The starting design was a helical minibinder of 66 residues, modelled with its first and third helices lying against an SRPBCC domain-containing protein from Actinomycetes.

Target sequence: MTIVHDDHPTPDGPTPASTRHVTRVAAPTERVFWAFVNLDLVKPKDHNLLEVPIEETVVEPRPGGAILDRGTDGSTCHWGTVETFEPPHRFAFRWHIGPDWQVSADPGRSSLVDVRFEPEGDGTLVTLTHLELDRHGEDWEDLRRSVDTDNGWPLYLARLEAAATADGDA

Starting binder: SYLEGLSKSELEAAVYEVMNEMYRIIEEEGKEFTEEERETMREFAKALIEAGMPSLAAMLLDIMER

Backbone model:
């Protein structure tokens, strides 16, 4: 029996414009949802487009809300925009960082990160799908590849698990 | 206050539960927060700032302003 992996490119087929990561977190769904939304803890500080260290990452928790890094000198990088905010099950946001690792001024050159949180026993199944990557234009495949590395979405999900299960999972 | 006795992790967990309930009130019931609820949120925000979590405090206060 052949198992077809989601988002796996074939030798002769087009590269999918999406990638998908699934993990289970041993914590209640409400806790896992808000821990992910608290990107100040989940996003690594060295993932940084500012010229100074990141002091905080801010999420405005509503449709149209900003997702930004604020630097130690007060500078900001608006790298995301909330599209869907439906606690405790769904958080989706536009990703504005292109394959050149700069924020695009063109709002059409953005992709969608869609994160879903479903109860599974006494834990939570987290499905992160990064869609519409081809909207970034030239070299979008490089962005897709980068977010799939151990330093990309897998790192975010590992940090989520650590944040959601530390000391507070009782 | 009771909040001052919580570890950083315990405070985070309590705040997540509070934010989830706040959003449920707004989205599912279409209600505004009472002044008592707003005072509770301000106490949480103060505790978060004192615990070194100003981003989470800002998020809580943003929800309150709805």
């Amino acid at each position: 029996m052949t198992i077809v992996h989601d988002d796996h490119p074939t030798p002769d087929g087009p590269t999918p414009a999406s990638t998908r990561h699934v993990t289970r977190v041993a914590a209640p769904t409400e806790r896992v949802f808000w821990a992910f939304v608290n990107l100040d803890l989940v996003k690594p500080k060295d993932h940084n487009l500012l010229e100074v260290p990141i002091e905080e990452t801010v999420v405005e928790p509503r449709p149209g809300g900003a997702i930004l890094d604020r630097g130690t000198d007060g500078s900001t990088c608006h790298w995301g925009t909330v599209e869907t905010f439906e606690p405790p099950h769904r958080f989706a946001f536009r990703w504005h960082i292109g394959p050149d690792w700069q924020v695009s001024a063109d709002p059409g050159r953005s992709s969608l990160v869609d994160v879903r949180f479903e109860p599974e026993g006494d834990g939570t199944l987290v499905t992160l799908t990064h869609l519409e990557l081809d909207r970034h234009g030239e070299d979008w495949e490089d962005l897709r590849r980068s977010v799939d590395t151990d330093n990309g979405w897998p790192l975010y999900l590992a940090r989520l698990e650590a944040a959601a299960t530390a000391d507070g999972d009782a | 206050s009771y909040l001052e006795g919580l570890s950083k992790s315990e405070l985070e967990a309590a705040v997540y539960e509070v934010m989830n309930e706040m959003y449920r009130i707004i989205e599912e019931e279409g209600k505004e927060f009472t002044e008592e609820e707003r005072e509770t949120m301000r106490e949480f925000a103060k505790a978060l700032i004192e615990a070194g979590m100003p981003s989470l405090a800002a998020m809580l206060l943003d929800i309150m302003e709805r």

From helix 1, the binder's Y16, M19, N20 and Y23 gathered around the target's W34. Y16 also hydrogen-bonded to the target's N38, and Y23 to the backbone of its P61. From helix 3, the binder's M59 and I63 lay against the target's W34 and P61, while D62 formed a salt bridge with the target's R62. All structures and changes in binding described here were computed, and none was measured. Each candidate was made from the best design so far, the baseline, and compared with it.

Swapping in A13Y+Y23L gave a much weaker predicted binder, with no reliable pose. The binder's A13 had only grazed the target's R31, but Y23 had rested against the target's W34, F85 and P87. Leucine lacks both the ring and the hydroxyl, making it the likelier cause, though the substitutions were not separated.

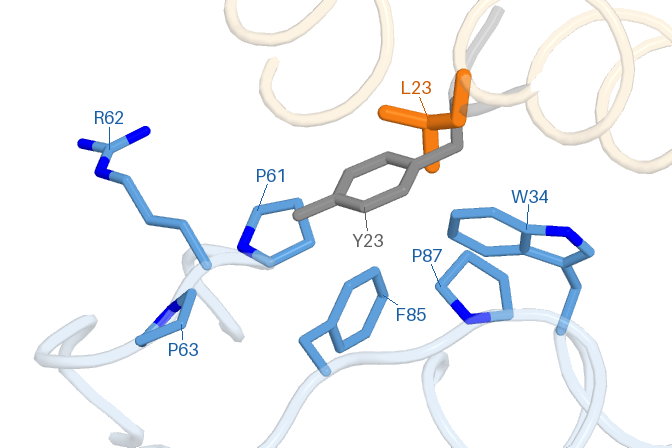
Y23L beside the target's W34, P61, F85 and P87, with the old side chain gray, the new one orange and target residues blue. Here and below, any dashes link polar atoms that lie close in one sampled model; the text counts only contacts that most of the models share.

The Y16R+N20K+Y23R candidate was predicted to perform far worse than the baseline and could not be placed with confidence. All three original side chains had touched the target's W34, and long cationic replacements probably covered that largely nonpolar patch poorly.

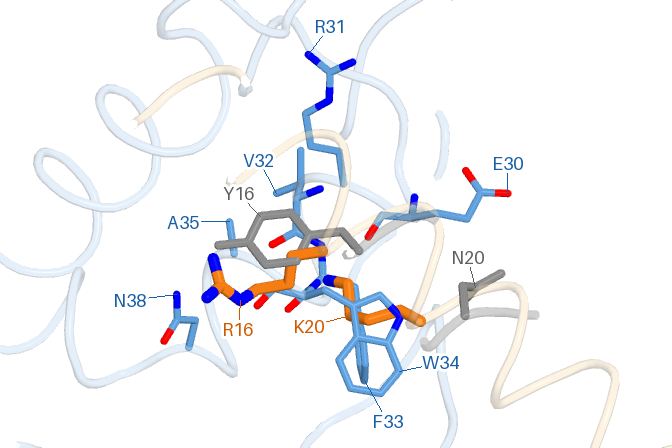
Y16R and N20K, laid onto the earlier pose, near the target's E30, W34 and N38.

S55A+D62E was classed as enhancing predicted affinity and became the baseline. In helix 3, alanine gave up the serine's hydrogen bond to the target's E56 but stayed against its D40, while glutamate preserved the salt bridge to its R62. The contacts did not explain the gain, although both new residues generally favor helices more than those they replaced.

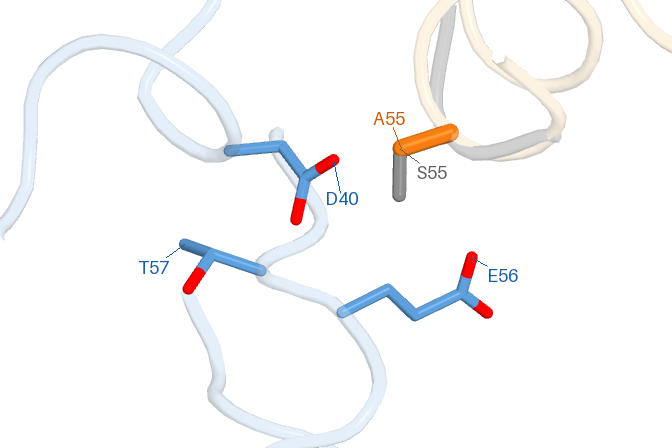
S55A near the target's D40, E56 and T57.

Modelling suggested that with A14E+M59I+R66Q the binder lost affinity. Its position 14 made no lasting contact either way, and Q66 gained a hydrogen bond to the backbone of the target's P61. However, the branched I59 touched the target's V59 in place of W34, and the binder's N20 also lost W34. Thinner coverage of the tryptophan may have contributed.

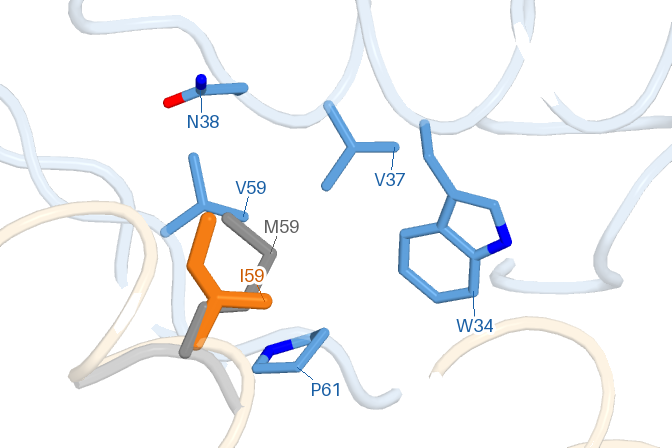
M59I among the target's W34, V37, V59 and P61.

M19V+Y23V yielded a far looser predicted binder, without a dependable pose. The binder's M19 had reached the target's W34, and Y23 its P61, F85 and P87. Valine is probably too short for those contacts and is less comfortable in a helix.

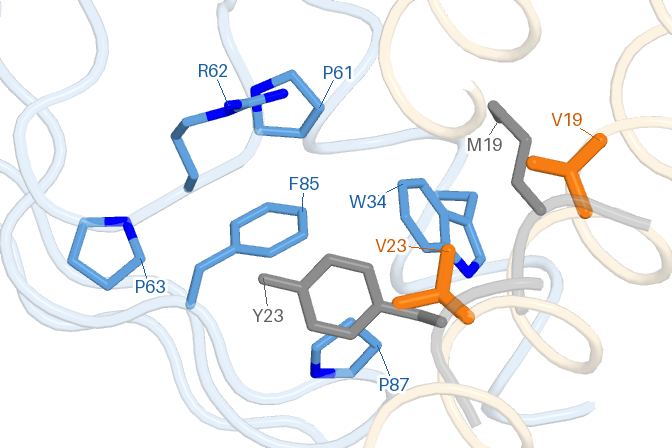
M19V and Y23V, laid onto the earlier pose, near the target's W34, P61, F85 and P87.

With N20S+A55P, the binder ended up weaker in the prediction. Its S20 hydrogen-bonded to the target's E30 and W34, and P55 touched the target's D40 and E56, but Y16 no longer leaned on the target's N38. Proline may have disturbed the start of helix 3, though neither substitution was tested alone.

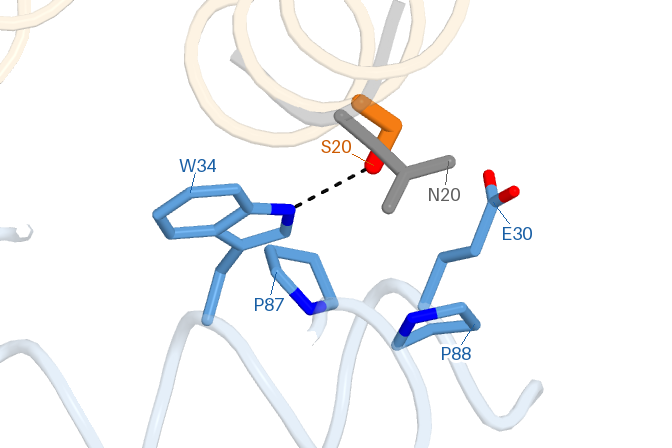
N20S beside the target's E30 and W34.

A13R+Y16F+P54E fared far worse than the baseline in the calculation, which found no convincing pose. Phenylalanine removed the hydroxyl available for bonding to the target's N38. The other substitutions put arginine near the target's R31 and glutamate near its E56, so charge repulsion was also plausible.

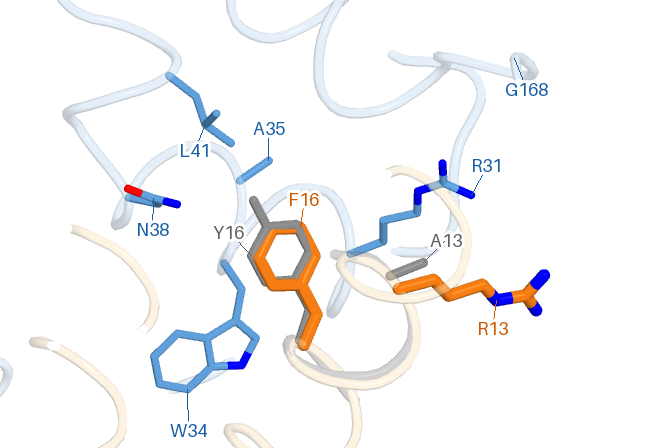
A13R and Y16F near the target's R31, W34 and N38.

E10T+Y16R+E62D was classed as strongly reducing predicted affinity, again without a trustworthy pose. The binder's E10 had made no stable contact, and aspartate at 62 had already paired with the target's R62 in the starting design. Suspicion therefore fell on losing the Y16 ring from the target's W34, A35 and N38.

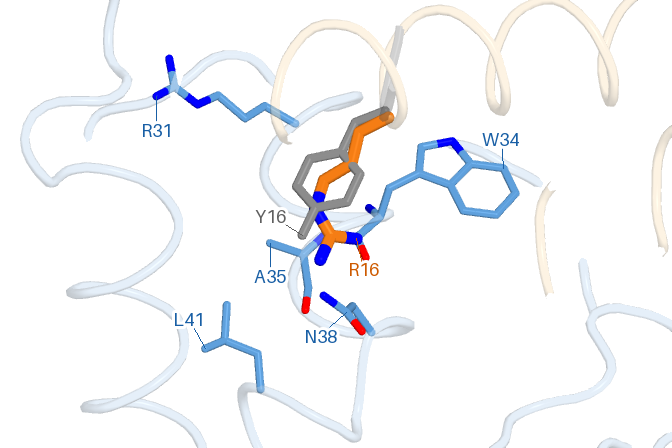
Y16R, laid onto the earlier pose, near the target's W34, A35 and N38.

Upon E62S+I63Y, the modelled binder lost much of its affinity. Serine could not sustain the salt bridge to the target's R62, and the bulkier Y63 kept the target's P61 but lost W34. Across in helix 1, the binder's N20 lost its hydrogen bond to W34, suggesting that the disturbance spread.

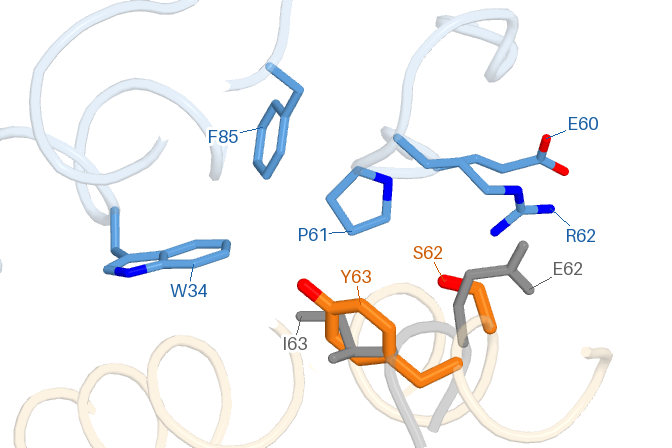
E62S and I63Y near the target's W34, P61 and R62.

M19L+P54R+E62V produced a much looser binder in the prediction, and no pose was secure. Valine removed the charge that paired with the target's R62, and leucine changed the shape presented to its W34. The binder's P54 had only brushed the target's E56, and the three effects could not be disentangled.

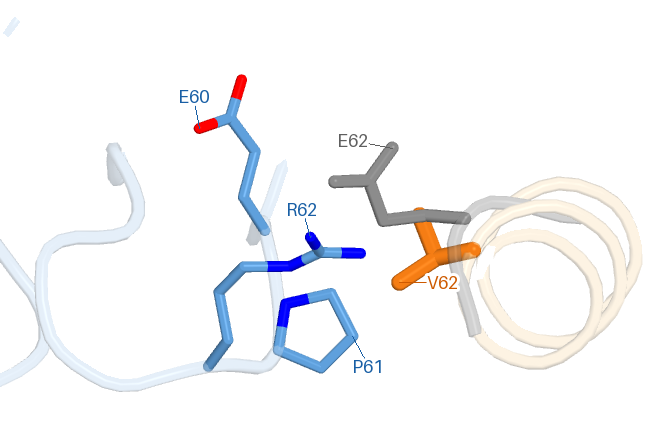
E62V, laid onto the earlier pose, beside the target's E60, P61 and R62.

Introducing E10R+E12N left a weaker predicted binder in a shifted pose. The binder's R10 came close to the like-charged R31 of the target. N12 hydrogen-bonded to the target's N38, while the binder's Y16 lost its own bond there and M19 left the target's W34. A new peripheral contact seemed to have come at the expense of central ones.

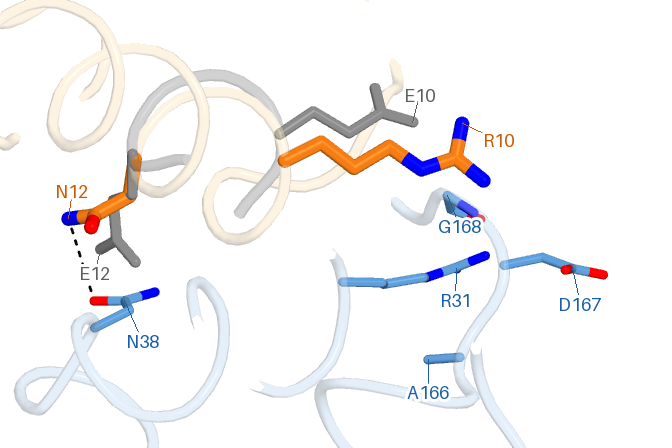
E10R and E12N near the target's R31 and N38, with the old binder laid onto the new pose.

The A13F+N20S candidate was predicted to perform far better and took over as the baseline. Where alanine had hardly reached the target's R31, the phenylalanine lay against R31, A164 and A166. The smaller S20 gave up close packing but kept the hydrogen bond to the target's W34. The added nonpolar contact was the likeliest source of the gain, although it was not isolated.

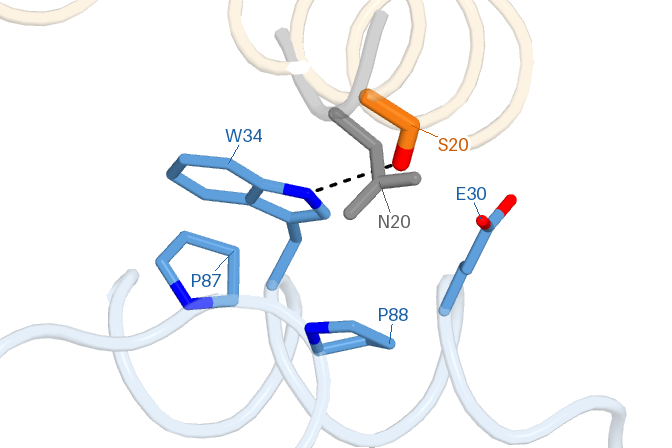
N20S near the target's E30, W34 and P87.

E12I+P54R+E62D was classed as raising predicted affinity and was carried forward. The binder's R54 formed a new salt bridge with the target's E55. The shorter D62 kept its bridge to the target's R62 while drawing away from the like-charged E60. I12 only skimmed the target's L41, but the binder's M53 and L56 now met the target's L41 and N38, respectively. Better charge matching plausibly helped.

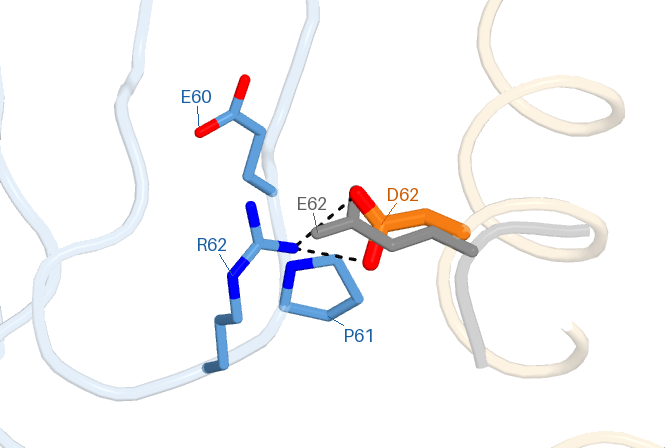
E62D beside the target's E60, P61 and R62.

The modelling indicated that L56F+I63V cost a great deal of affinity, leaving no credible pose. In helix 3, phenylalanine may have crowded the target's N38, while valine shortened a side chain that had spanned its W34 and P61. Either could have been responsible.

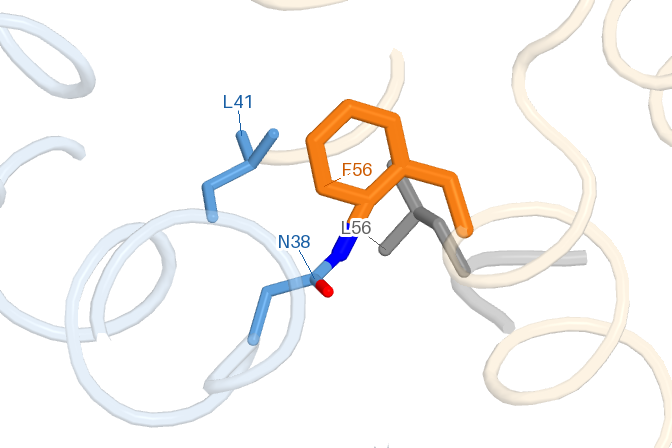
L56F near the target's N38 and L41.

I26R+A58R yielded a predicted binder about equivalent to the baseline, which was retained. The binder's position 26 stayed clear of the target. R58 formed a salt bridge with the target's E56 and touched its V58, but also approached its R70, so attraction and repulsion may have cancelled.

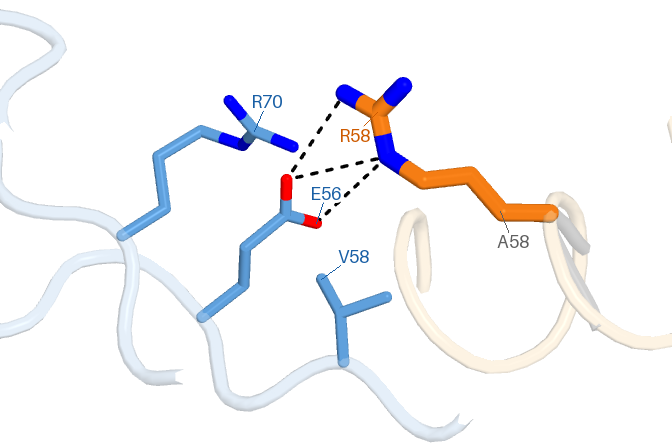
A58R among the target's E56, V58 and R70.

Swapping in F13Y+L56V weakened predicted binding. The binder's Y13 kept the ring contacts and added hydrogen bonds to the target's backbone from A163 to A166, while V56 touched the target's N38 and L41. Yet the binder's Y16 lost N38 and its M53 lost L41. The new bonds apparently did not repay those losses.

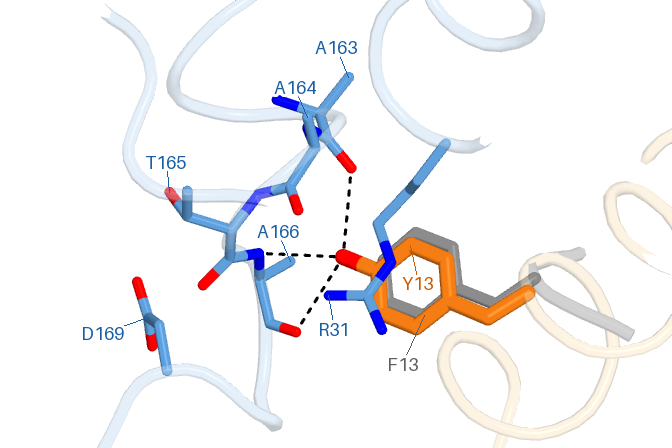
F13Y near the target's R31 and the stretch from A163 to A166.

The A58R+M59I candidate performed on par with the baseline in the prediction and was not kept. The binder's R58 again paired with the target's E56, near R70. I59 again left the target's W34, as did the binder's Y23, whose hydrogen bond moved from the target's P61 backbone to that of F85. Isoleucine at 59 was thus tolerated here, which cautioned against blaming it alone for the earlier loss.

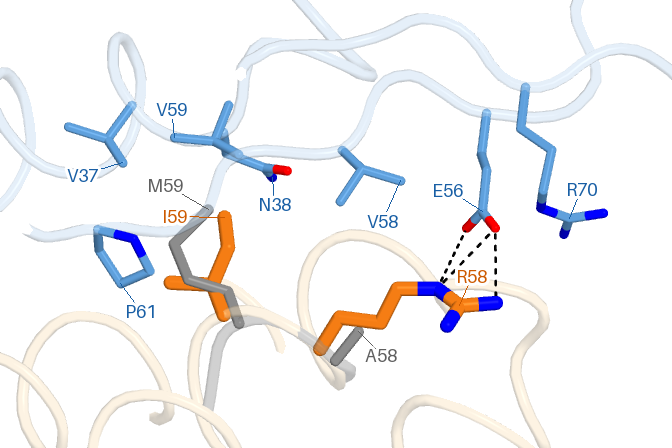
A58R and M59I near the target's V37, E56, P61 and R70.

S7T+A58R was classed as neutral for predicted affinity, leaving the baseline in place. The binder's T7, in a loop, scarcely reached the target's G168. R58 repeated its salt bridge to the target's E56 beside R70, while the binder's M53 and L56 lost their contacts. Once more the extra bridge brought no evident benefit.

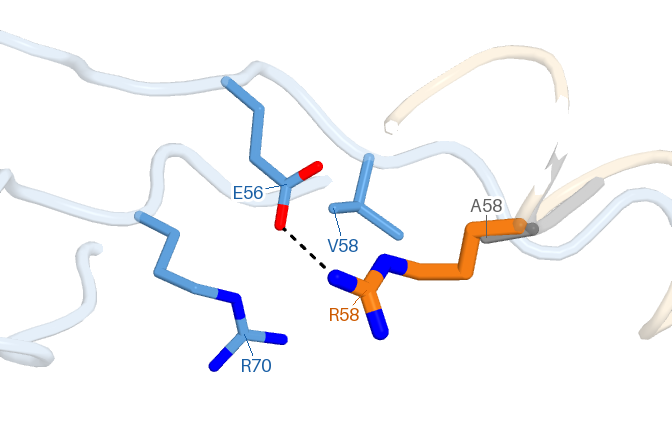
A58R beside the target's E56, V58 and R70.

With S7T+Y23M+D62E, the binder was predicted to lose much of its affinity and adopted a different pose. Its M23 lay against the target's E60 and R62, away from the tyrosine's site, and neither T7 nor E62 held a lasting contact. Since glutamate at 62 had been accommodated before, losing the tyrosine was the more probable cause.

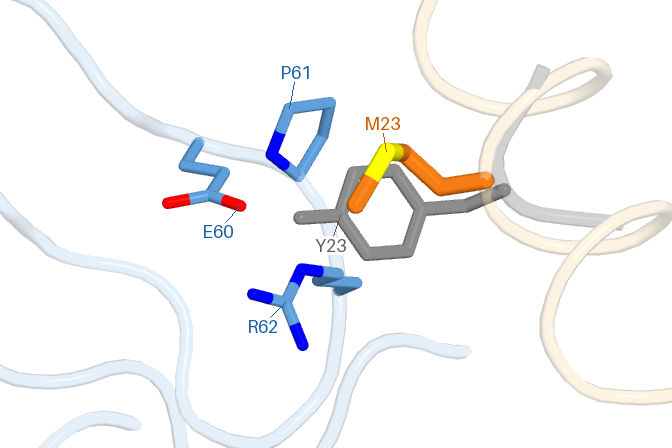
Y23M near the target's E60, P61 and R62, with the old binder laid onto the new pose.

The best design overall was the baseline established by E12I+P54R+E62D. It differed from the start by E12I+A13F+N20S+P54R+S55A, position 62 having returned to aspartate. It was predicted to bind far better than the starting design, with a confidently modelled interface.

Final binder: SYLEGLSKSELIFAVYEVMSEMYRIIEEEGKEFTEEERETMREFAKALIEAGMRALAAMLLDIMER

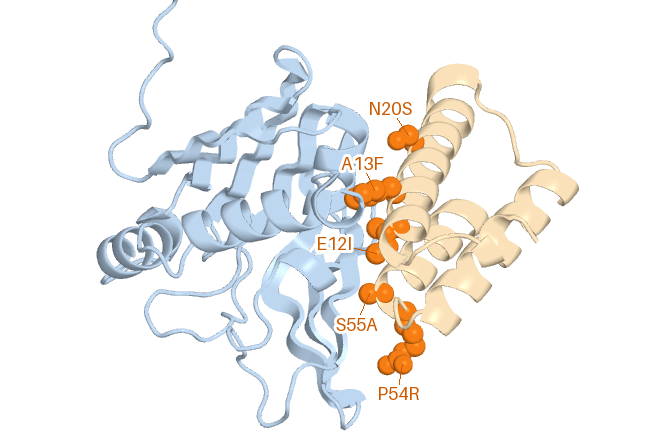
The final complex, with the target pale blue, the binder pale orange and side chains that differ from the start as orange spheres.

Taken together, the predictions favored a binder that covered the target's W34 and P61 with aromatic and nonpolar side chains. They favored tyrosines at binder positions 16 and 23, bonding to the target's N38 and P61 backbone, supported by M19, I63 and either methionine or isoleucine at 59. Every candidate that replaced Y16, M19, Y23 or I63 fared far worse, though always alongside other substitutions. The largest predicted gain paired phenylalanine at 13, against the target's R31 and A164, with serine at 20, which kept the hydrogen bond to W34.

Around that core, the predictions favored an acid at binder position 62 for the target's R62, arginine at 54 for its E55, alanine at 55 against its D40 and leucine at 56 against its N38. They argued against positive charge close to the target's R31, uncharged residues at binder position 62, and new peripheral contacts that came with Y16 losing its bond to the target's N38.